Tuning an antibody against a Sel1 repeat protein

The surface covered by this antibody was largely helical, with an acidic patch, a stretch of oily side chains, and a flank mixing glutamates with leucine and tyrosine. It belonged to a Sel1 repeat family protein from a Hyphomicrobiales bacterium. All structures and effects on binding were computed, so however believable, they remain predictions.

The target sequence: MHNLAVGASARDDGKADYALASKWYQEAASYGLADSQFNLGILSEHGLGVPTNLAEAYKWFALAAKNGDQEAAKRRELVKLEARSYRACRGRRGRQGLEG

The starting antibody Fv: VH: QVQLQQSDAELVKPGASVKISCKASGYNFTRYLMHWVKQKPEQGLEWIGYIFAAIGIIKYNEKFKGKATLTADKSSSTAYMQLNSLTSEDSAVYFCKMLYGEYWGQGTTLTVSS VL: DIVMTQSQKFMSTSLGNRVSVTCKASQNLLVKYAWFQQKPGQSPKTLIYSAIIGLSGVPDRFTGSGSGTDFTLTINNVQSEDLAEYFCQQYVDPPHTFGGGTKLEIK

Predicted complex (target, then binder):
Amino acid sequence: MHNLAVGASARDDGKADYALASKWYQEAASYGLADSQFNLGILSEHGLGVPTNLAEAYKWFALAAKNGDQEAAKRRELVKLEARSYRACRGRRGRQGLEG
Amino acid sequence: QVQLQQSDAELVKPGASVKISCKASGYNFTRYLMHWVKQKPEQGLEWIGYIFAAIGIIKYNEKFKGKATLTADKSSSTAYMQLNSLTSEDSAVYFCKMLYGEYWGQGTTLTVSS
Amino acid sequence: DIVMTQSQKFMSTSLGNRVSVTCKASQNLLVKYAWFQQKPGQSPKTLIYSAIIGLSGVPDRFTGSGSGTDFTLTINNVQSEDLAEYFCQQYVDPPHTFGGGTKLEIK
């Protein structure tokens, strides 16, 4: 299941490998797999294989939390605080598509 | 309850390689970035890189590319850092730490001496 | 690389006082920075991340403030166990650079 993405990026730093890994996790997460949803939150939060997107990270952690993942609920709240700070800084430097 | 236990201090000769381990317990090892940090006496802290064990994503500080190799073994919840072609400049204390540094390993002292 | 500057290498204070450790970044960090405490002979310990978020188990007398390029770690009601070196770190862009540290002495 979510282990399939590990092989795509384990050996080197190919951007195609990260994008493939992200696609694998997105497909798995659409079927309600809390672990895959948590990992997609991490990918979005840190910009791993995808652009940093705190609104997207919030969404993935919220879905994992809805599926009973208590750690994801904590991450959801932390990302919410980060996104609030980004909105304040983005307002000073122009808009970047981040929403809170 | 969360613990990062690093391998023992190492004394090695120039040109050798060493592999430092960081065993995680008390949490889901694969869910967080594991970072590595170098500290030399009186020279402060340097970030080496991280590994995201869930999917094997690795990021290096360019200064350490070719010097350090990060790996992880999910079945034993252990992260590894191998340092190659050692010189006296590699003598330092090396730390592993979890994502936001909520937990740091105890440090591994590496001494490279001829 | 983003340069993190802690202009005060040493600070001295008395028990119960309030101290502020400052850190300046060479570019806007937004809120992606952290504060660490390192006691002699020990590994670092994270106090604050994302500018203001205190970790579980860290006394609430440690607070973080600031954003952009100027950041402050405030220690209220300084205790004898606060004898340590304090570092800031940014994690906006690799390499995730550290400040040079501020050593706090308690009289």
């Amino acid at each position: 299941m979510h282990n399939l993405a590990v092989g795509a990026s384990a050996r080197d730093d190919g951007k195609a490998d990260y994008a493939l890994a992200s696609k694998w996790y997105q497909e798995a997460a659409s079927y309600g797999l809390a672990d895959s949803q948590f990992n997609l939150g991490i990918l979005s939060e840190h910009g791993l294989g995808v652009p940093t997107n705190l609104a997207e990270a919030y969404k993935w952690f919220a879905l994992a939390a809805k599926n009973g993942d208590q750690e994801a609920a904590k991450r959801r709240e932390l990302v919410k605080l980060e996104a609030r700070s980004y909105r304040a800084c983005r307002g000073r430097r122009g808009r970047q598509g981040l929403e809170g | 309850q969360v613990q990062l236990q690093q391998s023992d201090a190492e004394l090695v000769k120039p040109g050798a390689s060493v592999k430092i381990s960081c065993k995680a317990s008390g949490y889901n090892f694969t869910r967080y970035l594991m970072h590595w940090v170098k500290q030399k006496p009186e020279q402060g802290l340097e970030w080496i890189g991280y590994i995201f064990a869930a999917i094997g994503i690795i990021k290096y500080n360019e200064k350490f590319k070719g010097k350090a190799t990060l790996t992880a073994d999910k079945s034993s919840s252990t992260a590894y850092m191998q340092l190659n072609s050692l010189t006296s400049e590699d003598s330092a204390v090396y730390f592993c730490k979890m994502l936001y540094g909520e937990y740091w390993g105890q440090g591994t002292t590496l001494t490279v001496s001829s | 690389d983003i340069v993190m500057t802690q202009s005060q290498k040493f600070m001295s204070t008395s028990l119960g006082n309030r101290v502020s450790v400052t850190c300046k970044a060479s570019q806007n960090l937004l809120v992606k920075y952290a504060w660490f405490q390192q006691k002699p002979g020990q590994s670092p310990k994270t106090l604050i991340y994302s500018a203001i978020i205190g970790l579980s188990g860290v006394p609430d007398r440690f607070t973080g403030s600031g954003s952009g390029t100027d950041f402050t770690l405030t220690i209220n009601n300084v205790q004898s166990e606060d004898l340590a070196e304090y570092f800031c770190q940014q994690y906006v862009d690799p390499p995730h650079t550290f400040g040079g540290g501020t050593k706090l002495e308690i009289k």

The prefixes H: and L: mark the antibody's heavy and light chains, each numbered sequentially; residues without a prefix are the target's. At the outset, H:Arg31 formed salt bridges with Asp35, Asp69 and Glu71, and H:Tyr32 hydrogen-bonded to Glu71. H:Phe52 covered Ile42 and Leu43, while H:Tyr100 and L:Ser50 both reached Glu82. Each trial was built on, and compared with, the parent sequence, meaning the best design so far.

Trial 1. The swaps were H:isoleucine 57 to leucine, L:tyrosine 49 to histidine and L:serine 50 to valine. This variant was predicted to bind worse and was set aside. H:Leu57 kept its hold on Leu48 and added Ser9, but L:His49 made no lasting contact and the antibody shifted. Valine has no hydroxyl, so L:Val50 lost the hydrogen bond to Glu82, one possible cost.

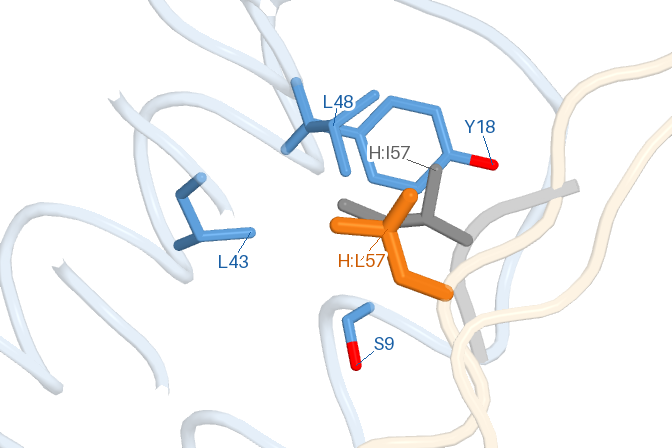
H:isoleucine 57 to leucine near Ser9 and Leu48, with the old side chain gray, the new one orange and target residues blue. Here and below, any dashes link polar atoms that lie close in one sampled model; the text follows the consensus of the predictions, so the two can differ.

Trial 2. Here H:arginine 31 went to isoleucine, H:alanine 54 to arginine and H:isoleucine 57 to leucine. Predicted affinity was far lower, and no reliable binding position emerged. The likeliest explanation lay in CDR-H1, where isoleucine could not replace arginine's salt bridges to the acidic patch, although a bulky H:Arg54 beside Asn39 may also have interfered.

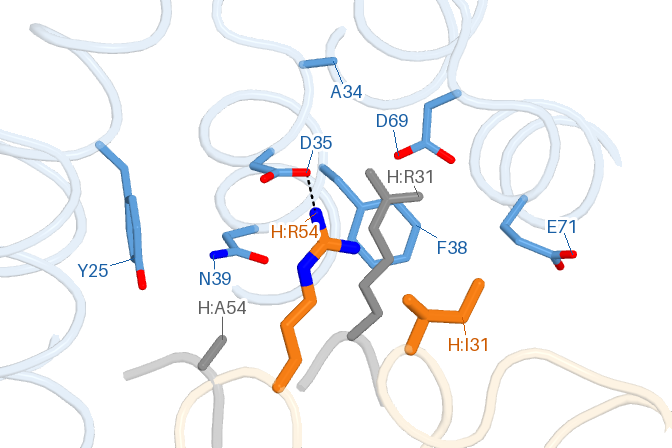
H:arginine 31 to isoleucine and H:alanine 54 to arginine, with Asp35, Asn39, Asp69 and Glu71.

Trial 3. Pairing H:isoleucine 55 to leucine with L:tyrosine 49 to proline left predicted affinity about the same. H:Leu55 settled against Leu43, which isoleucine had only grazed. The framework proline made no stable contact, and neighboring L:Ser50 lost its bond to Glu82. A gain and a loss may have cancelled, and the parent sequence stayed.

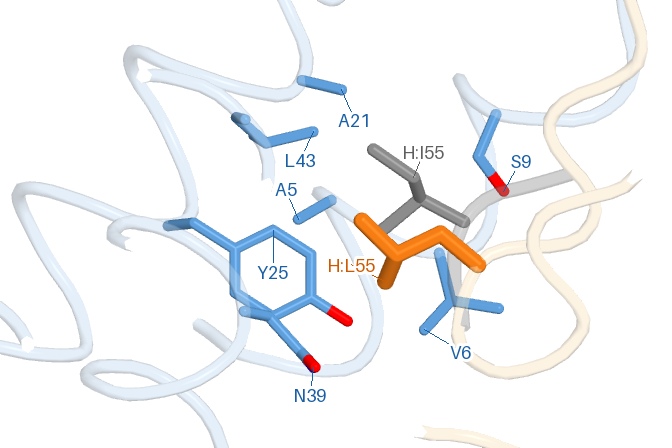
H:isoleucine 55 to leucine, with Tyr25, Asn39 and Leu43.

Trial 4. Changing H:phenylalanine 52 to glutamate, H:leucine 99 to isoleucine and L:asparagine 28 to serine was predicted to impair binding severely. The antibody could not be placed with confidence. The latter two positions had made little or no contact, so suspicion fell on CDR-H2, where a charge replaced the ring covering Ile42 and Leu43.

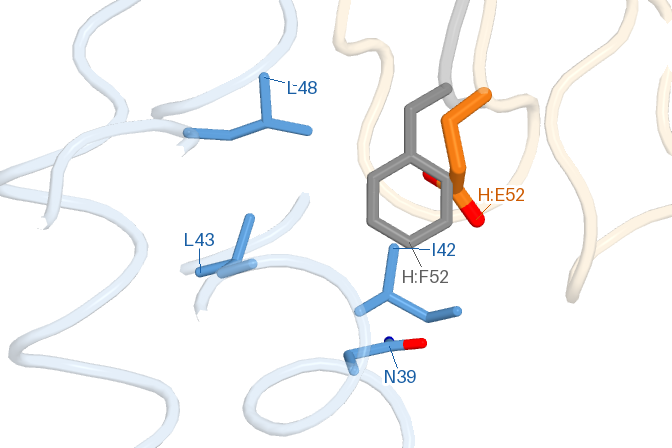
H:phenylalanine 52 to glutamate, with Ile42, Leu43 and Leu48.

Trial 5. Next came H:leucine 33 to isoleucine, H:phenylalanine 52 to arginine and L:serine 50 to glycine. The design was predicted to bind much worse, with no dependable arrangement of the complex. The oily patch seemed to suit a positive charge no better than a negative one, but the other swaps also altered residues touching His46 and Glu82.

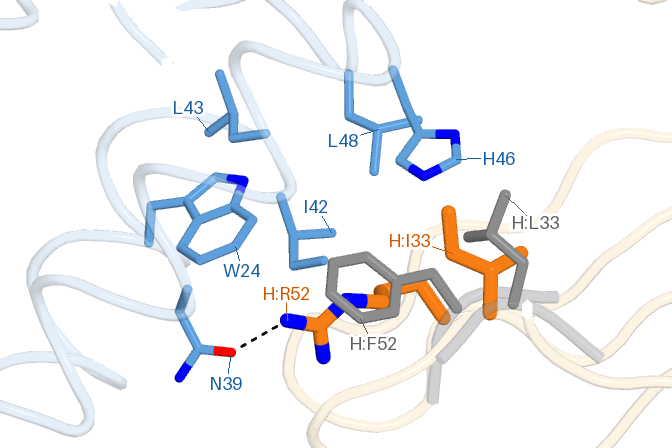
H:phenylalanine 52 to arginine and H:leucine 33 to isoleucine, with Ile42, Leu43 and His46.

Trial 6. This trial combined H:arginine 31 to leucine, H:isoleucine 57 to valine, L:valine 31 to isoleucine and L:isoleucine 53 to tyrosine. Together they were expected to reduce affinity sharply, and the binding position was uncertain. Again a hydrocarbon faced the acidic patch, the probable liability, though the contacts with Leu48 and Leu81 could also have suffered.

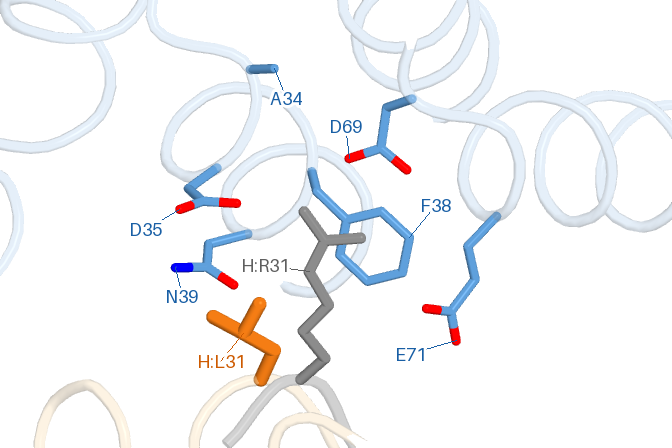
H:arginine 31 to leucine, overlaid on the parent sequence's pose, with Asp35, Asp69 and Glu71.

Trial 7. With H:alanine 54 to glycine and H:tyrosine 100 to proline, predicted affinity was essentially unchanged, and neither swap was kept. Proline surrendered tyrosine's hydrogen bonds to Glu45 and Glu82 and leaned on Arg75 instead. The antibody moved, and the backbone of H:Gly54 bonded to Tyr25. Apparently those CDR-H3 bonds could be traded for other contacts.

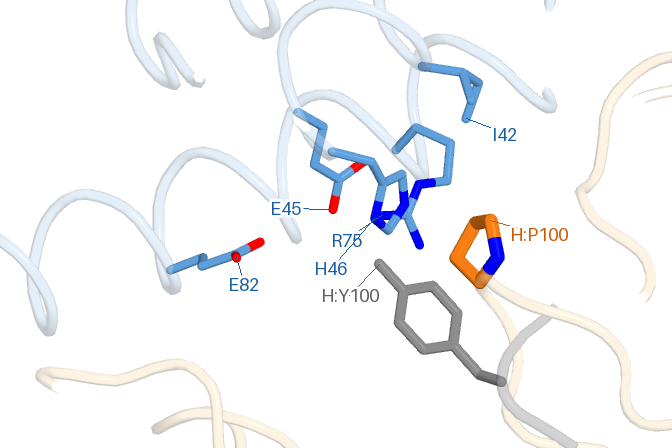
H:tyrosine 100 to proline, with Glu45, Arg75 and Glu82.

Trial 8. H:isoleucine 55 to leucine returned, this time with L:alanine 51 to valine. The pair was predicted to improve binding and became the parent sequence. Leucine, branching farther from the backbone, nestled among Trp24, Glu27, Ala28 and Leu43, while L:Val51 brushed Leu81 and Ser85. H:Ile57 also reached Trp24, and H:Lys74 bonded to Tyr31. Broader burial plausibly helped, but the same leucine had brought no net gain in trial 3, so its partner swap seemed to matter.

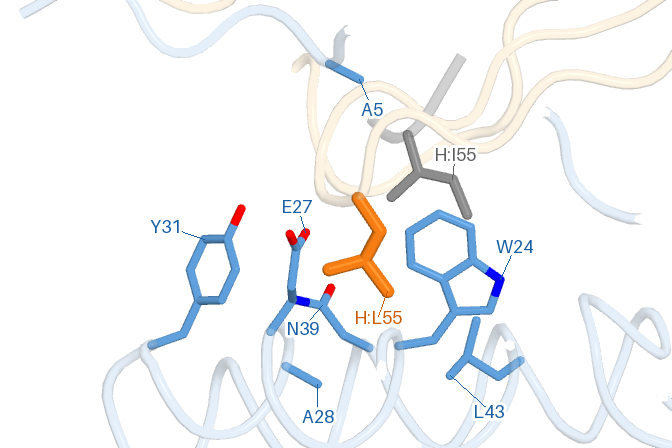
H:isoleucine 55 to leucine, with Trp24, Glu27, Ala28 and Leu43.

Trial 9. After H:glycine 56 to alanine, H:isoleucine 57 to tyrosine and L:asparagine 28 to histidine, predicted affinity was lower. H:Ala56 only skimmed Ser9, and H:Tyr57 retained Leu48 but lost Trp24. L:His28 exchanged a hydrogen bond to Gln96 for contact with Cys89. The antibody shifted and H:Arg31 lost its bridge to Glu71, suggesting that the bulkier residues had disturbed the wider fit.

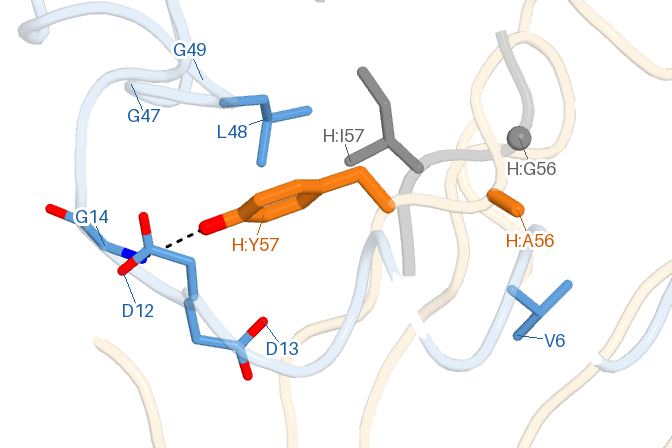
H:isoleucine 57 to tyrosine and H:glycine 56 to alanine, with Val6, Asp13 and Leu48.

Trial 10. The swaps were H:arginine 31 to glutamate, H:tyrosine 50 to phenylalanine, H:isoleucine 57 to leucine and L:asparagine 28 to lysine. They were predicted to impair binding heavily, leaving no trustworthy model of the complex. Glutamate would be repelled by Asp35, Asp69 and Glu71, the most obvious objection, though both altered residues in CDR-H2 had touched Leu48.

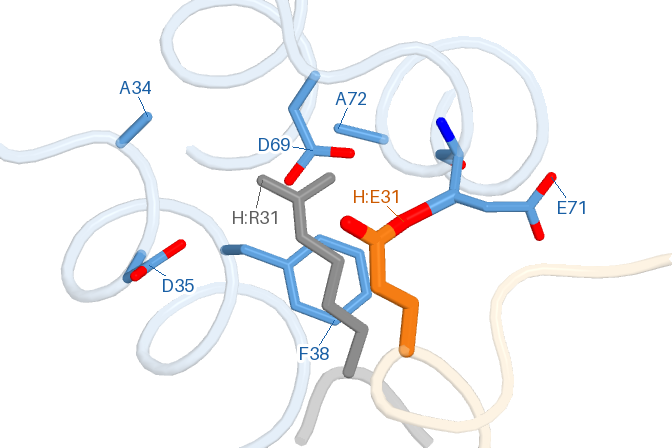
H:arginine 31 to glutamate, with Asp35, Asp69 and Glu71.

Trial 11. Here H:arginine 31 became lysine, H:tyrosine 32 glutamate, H:phenylalanine 52 glycine and L:tyrosine 91 phenylalanine. Predicted affinity was much lower, with no convincing placement. H:Glu32 put an acid where tyrosine had bonded to Glu71, and H:Gly52 removed the ring over Ile42. Lysine preserved the positive charge, but in such company its adequacy could not be judged.

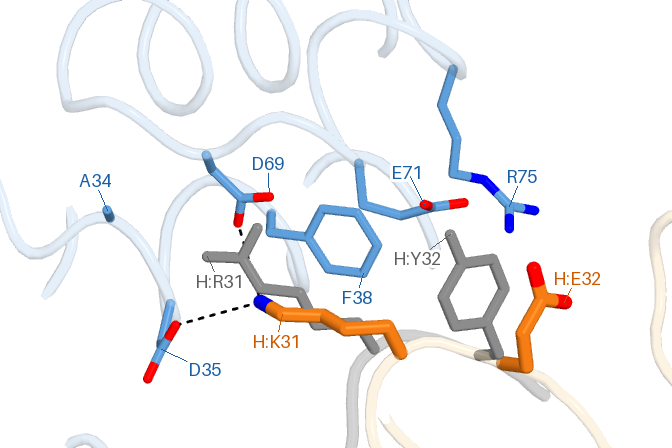
H:arginine 31 to lysine and H:tyrosine 32 to glutamate, with Asp35, Asp69 and Glu71.

Trial 12. This trial joined H:alanine 54 to glycine, L:lysine 32 to arginine, L:isoleucine 52 to leucine and L:aspartate 93 to glutamine. The set was expected to enhance affinity, and all four were carried forward. Lysine had merely approached Glu45 and Thr52, whereas L:Arg32, with its broad guanidinium group, bonded to the Glu45 backbone and formed a salt bridge with Glu82. That was a plausible source of the gain, though never tested alone. L:Leu52 traded Leu78 for Ser85, position H:54 lost its backbone bond to Tyr31, and L:Gln93 found no steady partner.

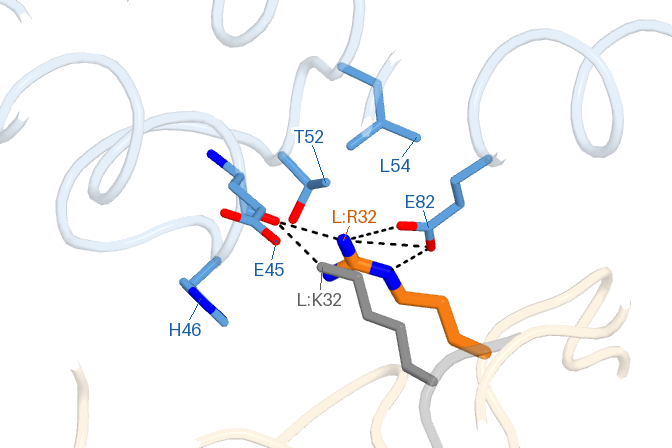
L:lysine 32 to arginine, with Glu45, Thr52 and Glu82.

Trial 13. With H:phenylalanine 52 to tyrosine, H:glycine 56 to aspartate and H:leucine 99 to glutamine, the antibody was predicted to bind better, giving a new parent sequence. H:Tyr52 kept a ring against Ile42 and added a hydrogen bond to Asn39. H:Gln99 rested on and bonded to His46, which leucine had scarcely reached, while H:Asp56 made no lasting contact. L:Ser50 regained its bond to Glu82. The new polar pairings probably outweighed lost contacts with Phe38, Leu78 and Cys89.

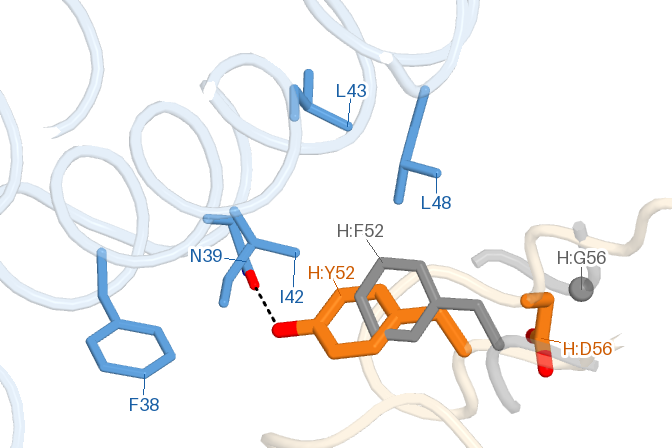
H:phenylalanine 52 to tyrosine and H:glycine 56 to aspartate, with Asn39, Ile42 and Leu48.

Trial 14. Changing H:glycine 101 to proline, L:leucine 30 to glutamate, L:valine 31 to glycine and L:histidine 96 to leucine was expected to reduce affinity greatly. L:Glu30 still met Tyr86, but L:Gly31 gave up valine's grip on Ser85 and Tyr86. The antibody shifted, and CDR-H3 lost its packing against His46 and its bond to Glu45. Neither H:Pro101 nor L:Leu96 steadily touched the target, though either might have reshaped the loops.

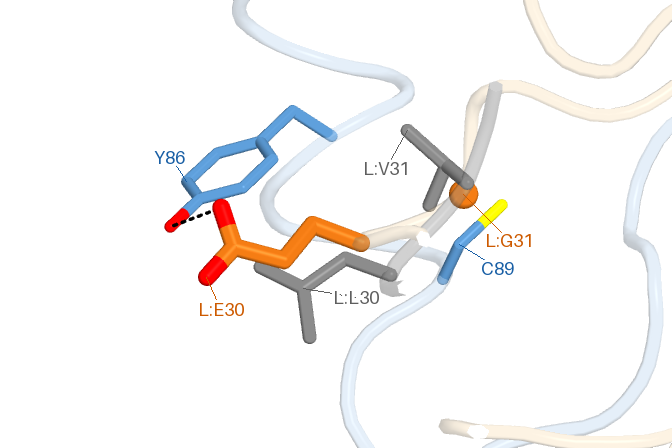
L:leucine 30 to glutamate and L:valine 31 to glycine, with Tyr86 and Cys89, the earlier antibody overlaid on the new pose.

Trial 15. The pairing of H:tyrosine 32 to glycine and H:tyrosine 52 to leucine was predicted to bind worse. H:Gly32 abandoned Glu71 and Arg75 for a backbone bond to Asn39, and H:Leu52 only grazed Asn39 and Leu43. The antibody slid, gaining contacts through CDR-H1 but losing the bridge from H:Arg31 to Glu71. These gains apparently could not replace the two rings and their hydroxyls.

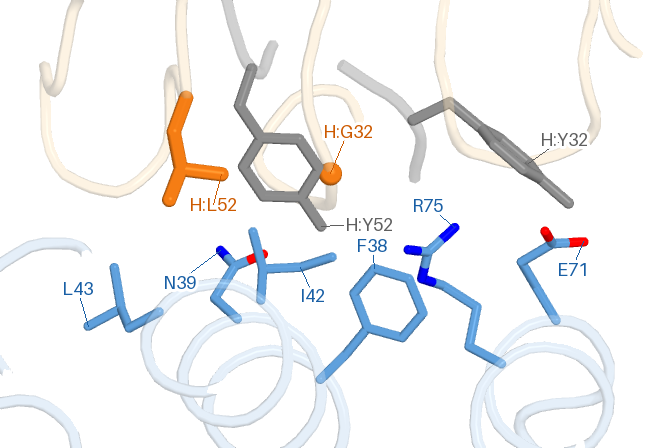
H:tyrosine 52 to leucine and H:tyrosine 32 to glycine, with Asn39, Ile42, Glu71 and Arg75.

Trial 16. H:tyrosine 100 to proline, now alongside L:valine 31 to alanine, made little difference to predicted affinity, so the parent sequence stood. Proline left Glu45 and His46 for Arg75 and Leu78, and the smaller L:Ala31 loosened its contact with Ser85 and Tyr86. The repositioned antibody also lost the bridge to Glu71, but new contacts from CDR-L2 to Leu78 and Leu81 may have compensated.

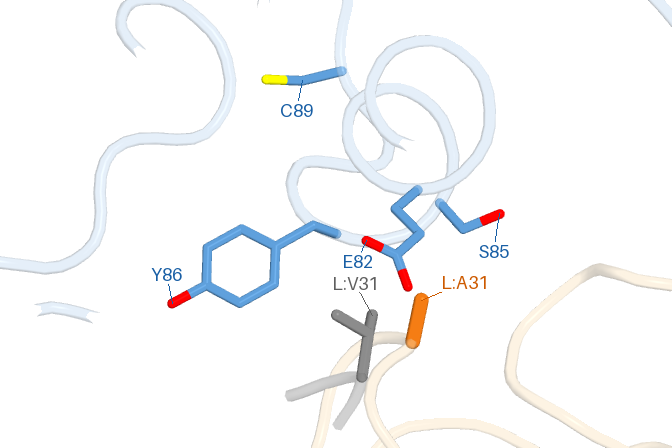
L:valine 31 to alanine, with Glu82, Ser85 and Tyr86.

Trial 17. Following H:glycine 54 to aspartate, H:leucine 55 to serine and L:arginine 32 to lysine, predicted affinity was far lower, and no credible complex formed. In the parent sequence, the H:Gly54 backbone bonded to Tyr31, H:Leu55 lay among Glu27, Tyr31, Asn39 and Leu43, and L:Arg32 held Glu45 and Glu82. Serine was probably too small and polar for leucine's niche, but any of the swaps could have contributed.

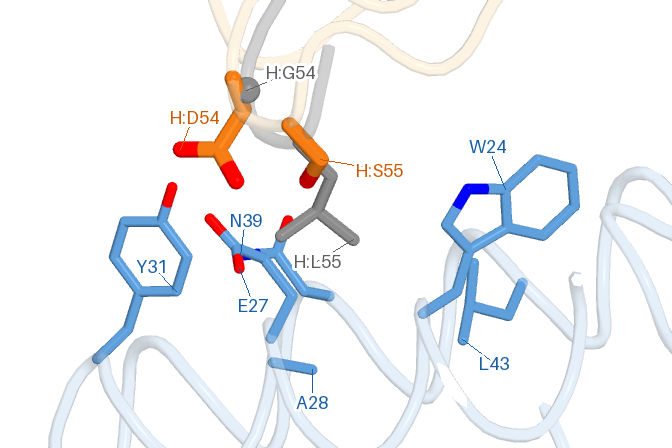
H:leucine 55 to serine and H:glycine 54 to aspartate, overlaid on the parent sequence's pose, with Glu27, Tyr31 and Leu43.

Trial 18. The swaps H:tyrosine 32 to phenylalanine, L:leucine 52 to isoleucine, L:isoleucine 53 to tyrosine and L:tyrosine 91 to serine were predicted to impair binding. H:Phe32 still lay against Glu71 and Arg75 but lacked the hydroxyl to bond, and H:Arg31 lost Glu71 as the antibody moved. None of the altered light-chain residues kept a steady contact, so losses at Leu81, Glu82 and Ser85 may have mattered too.

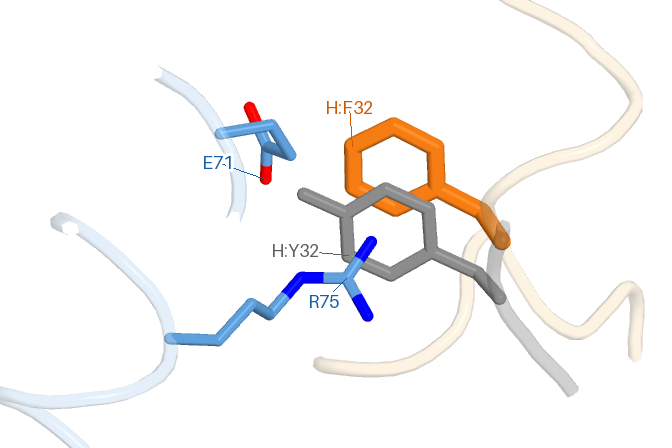
H:tyrosine 32 to phenylalanine, with Glu71 and Arg75.

The best design overall came from trial 13 and retained the swaps of trials 8 and 12. It was predicted to bind far better than the starting antibody, with a confidently modelled interface.

Its sequence: VH: QVQLQQSDAELVKPGASVKISCKASGYNFTRYLMHWVKQKPEQGLEWIGYIYAGLDIIKYNEKFKGKATLTADKSSSTAYMQLNSLTSEDSAVYFCKMQYGEYWGQGTTLTVSS VL: DIVMTQSQKFMSTSLGNRVSVTCKASQNLLVRYAWFQQKPGQSPKTLIYSVLIGLSGVPDRFTGSGSGTDFTLTINNVQSEDLAEYFCQQYVQPPHTFGGGTKLEIK

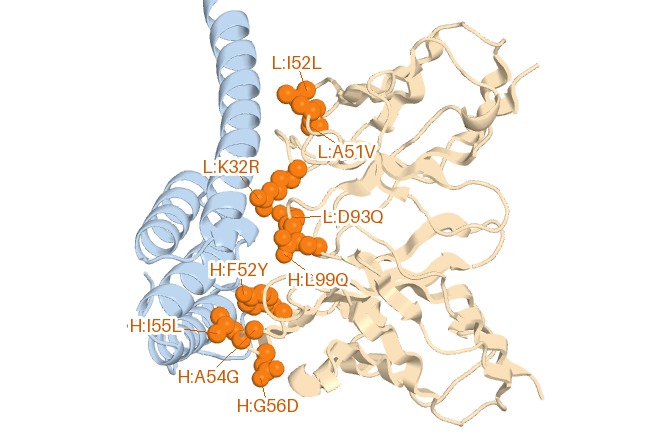
The final complex, with the target pale blue, the antibody pale orange and side chains differing from the start as orange spheres.

What did this target want? With the caution that swaps always came in groups, the predictions favored arginine against its acidic sites: H:Arg31 at Asp35, Asp69 and Glu71, and L:Arg32 at Glu82. They favored rings that could also hydrogen-bond, H:Tyr32 at Glu71 and H:Tyr52 at Ile42 and Asn39, along with the polar H:Gln99 at His46 and L:Ser50 at Glu82. Aliphatic side chains suited the rest, with H:Leu55 by Leu43, H:Ile57 by Trp24 and Leu48, and L:Leu30, L:Val31 and L:Ile53 along the helix from Leu81 to Tyr86. Position H:100 tolerated tyrosine or proline.

The predictions argued against replacing H:Arg31, H:Tyr32 or H:Ile57, against a charge or the loss of the ring at H:52, and against large or charged residues at H:54. Above all, they favored adding contacts while keeping the acidic patch paired and the oily stretch covered.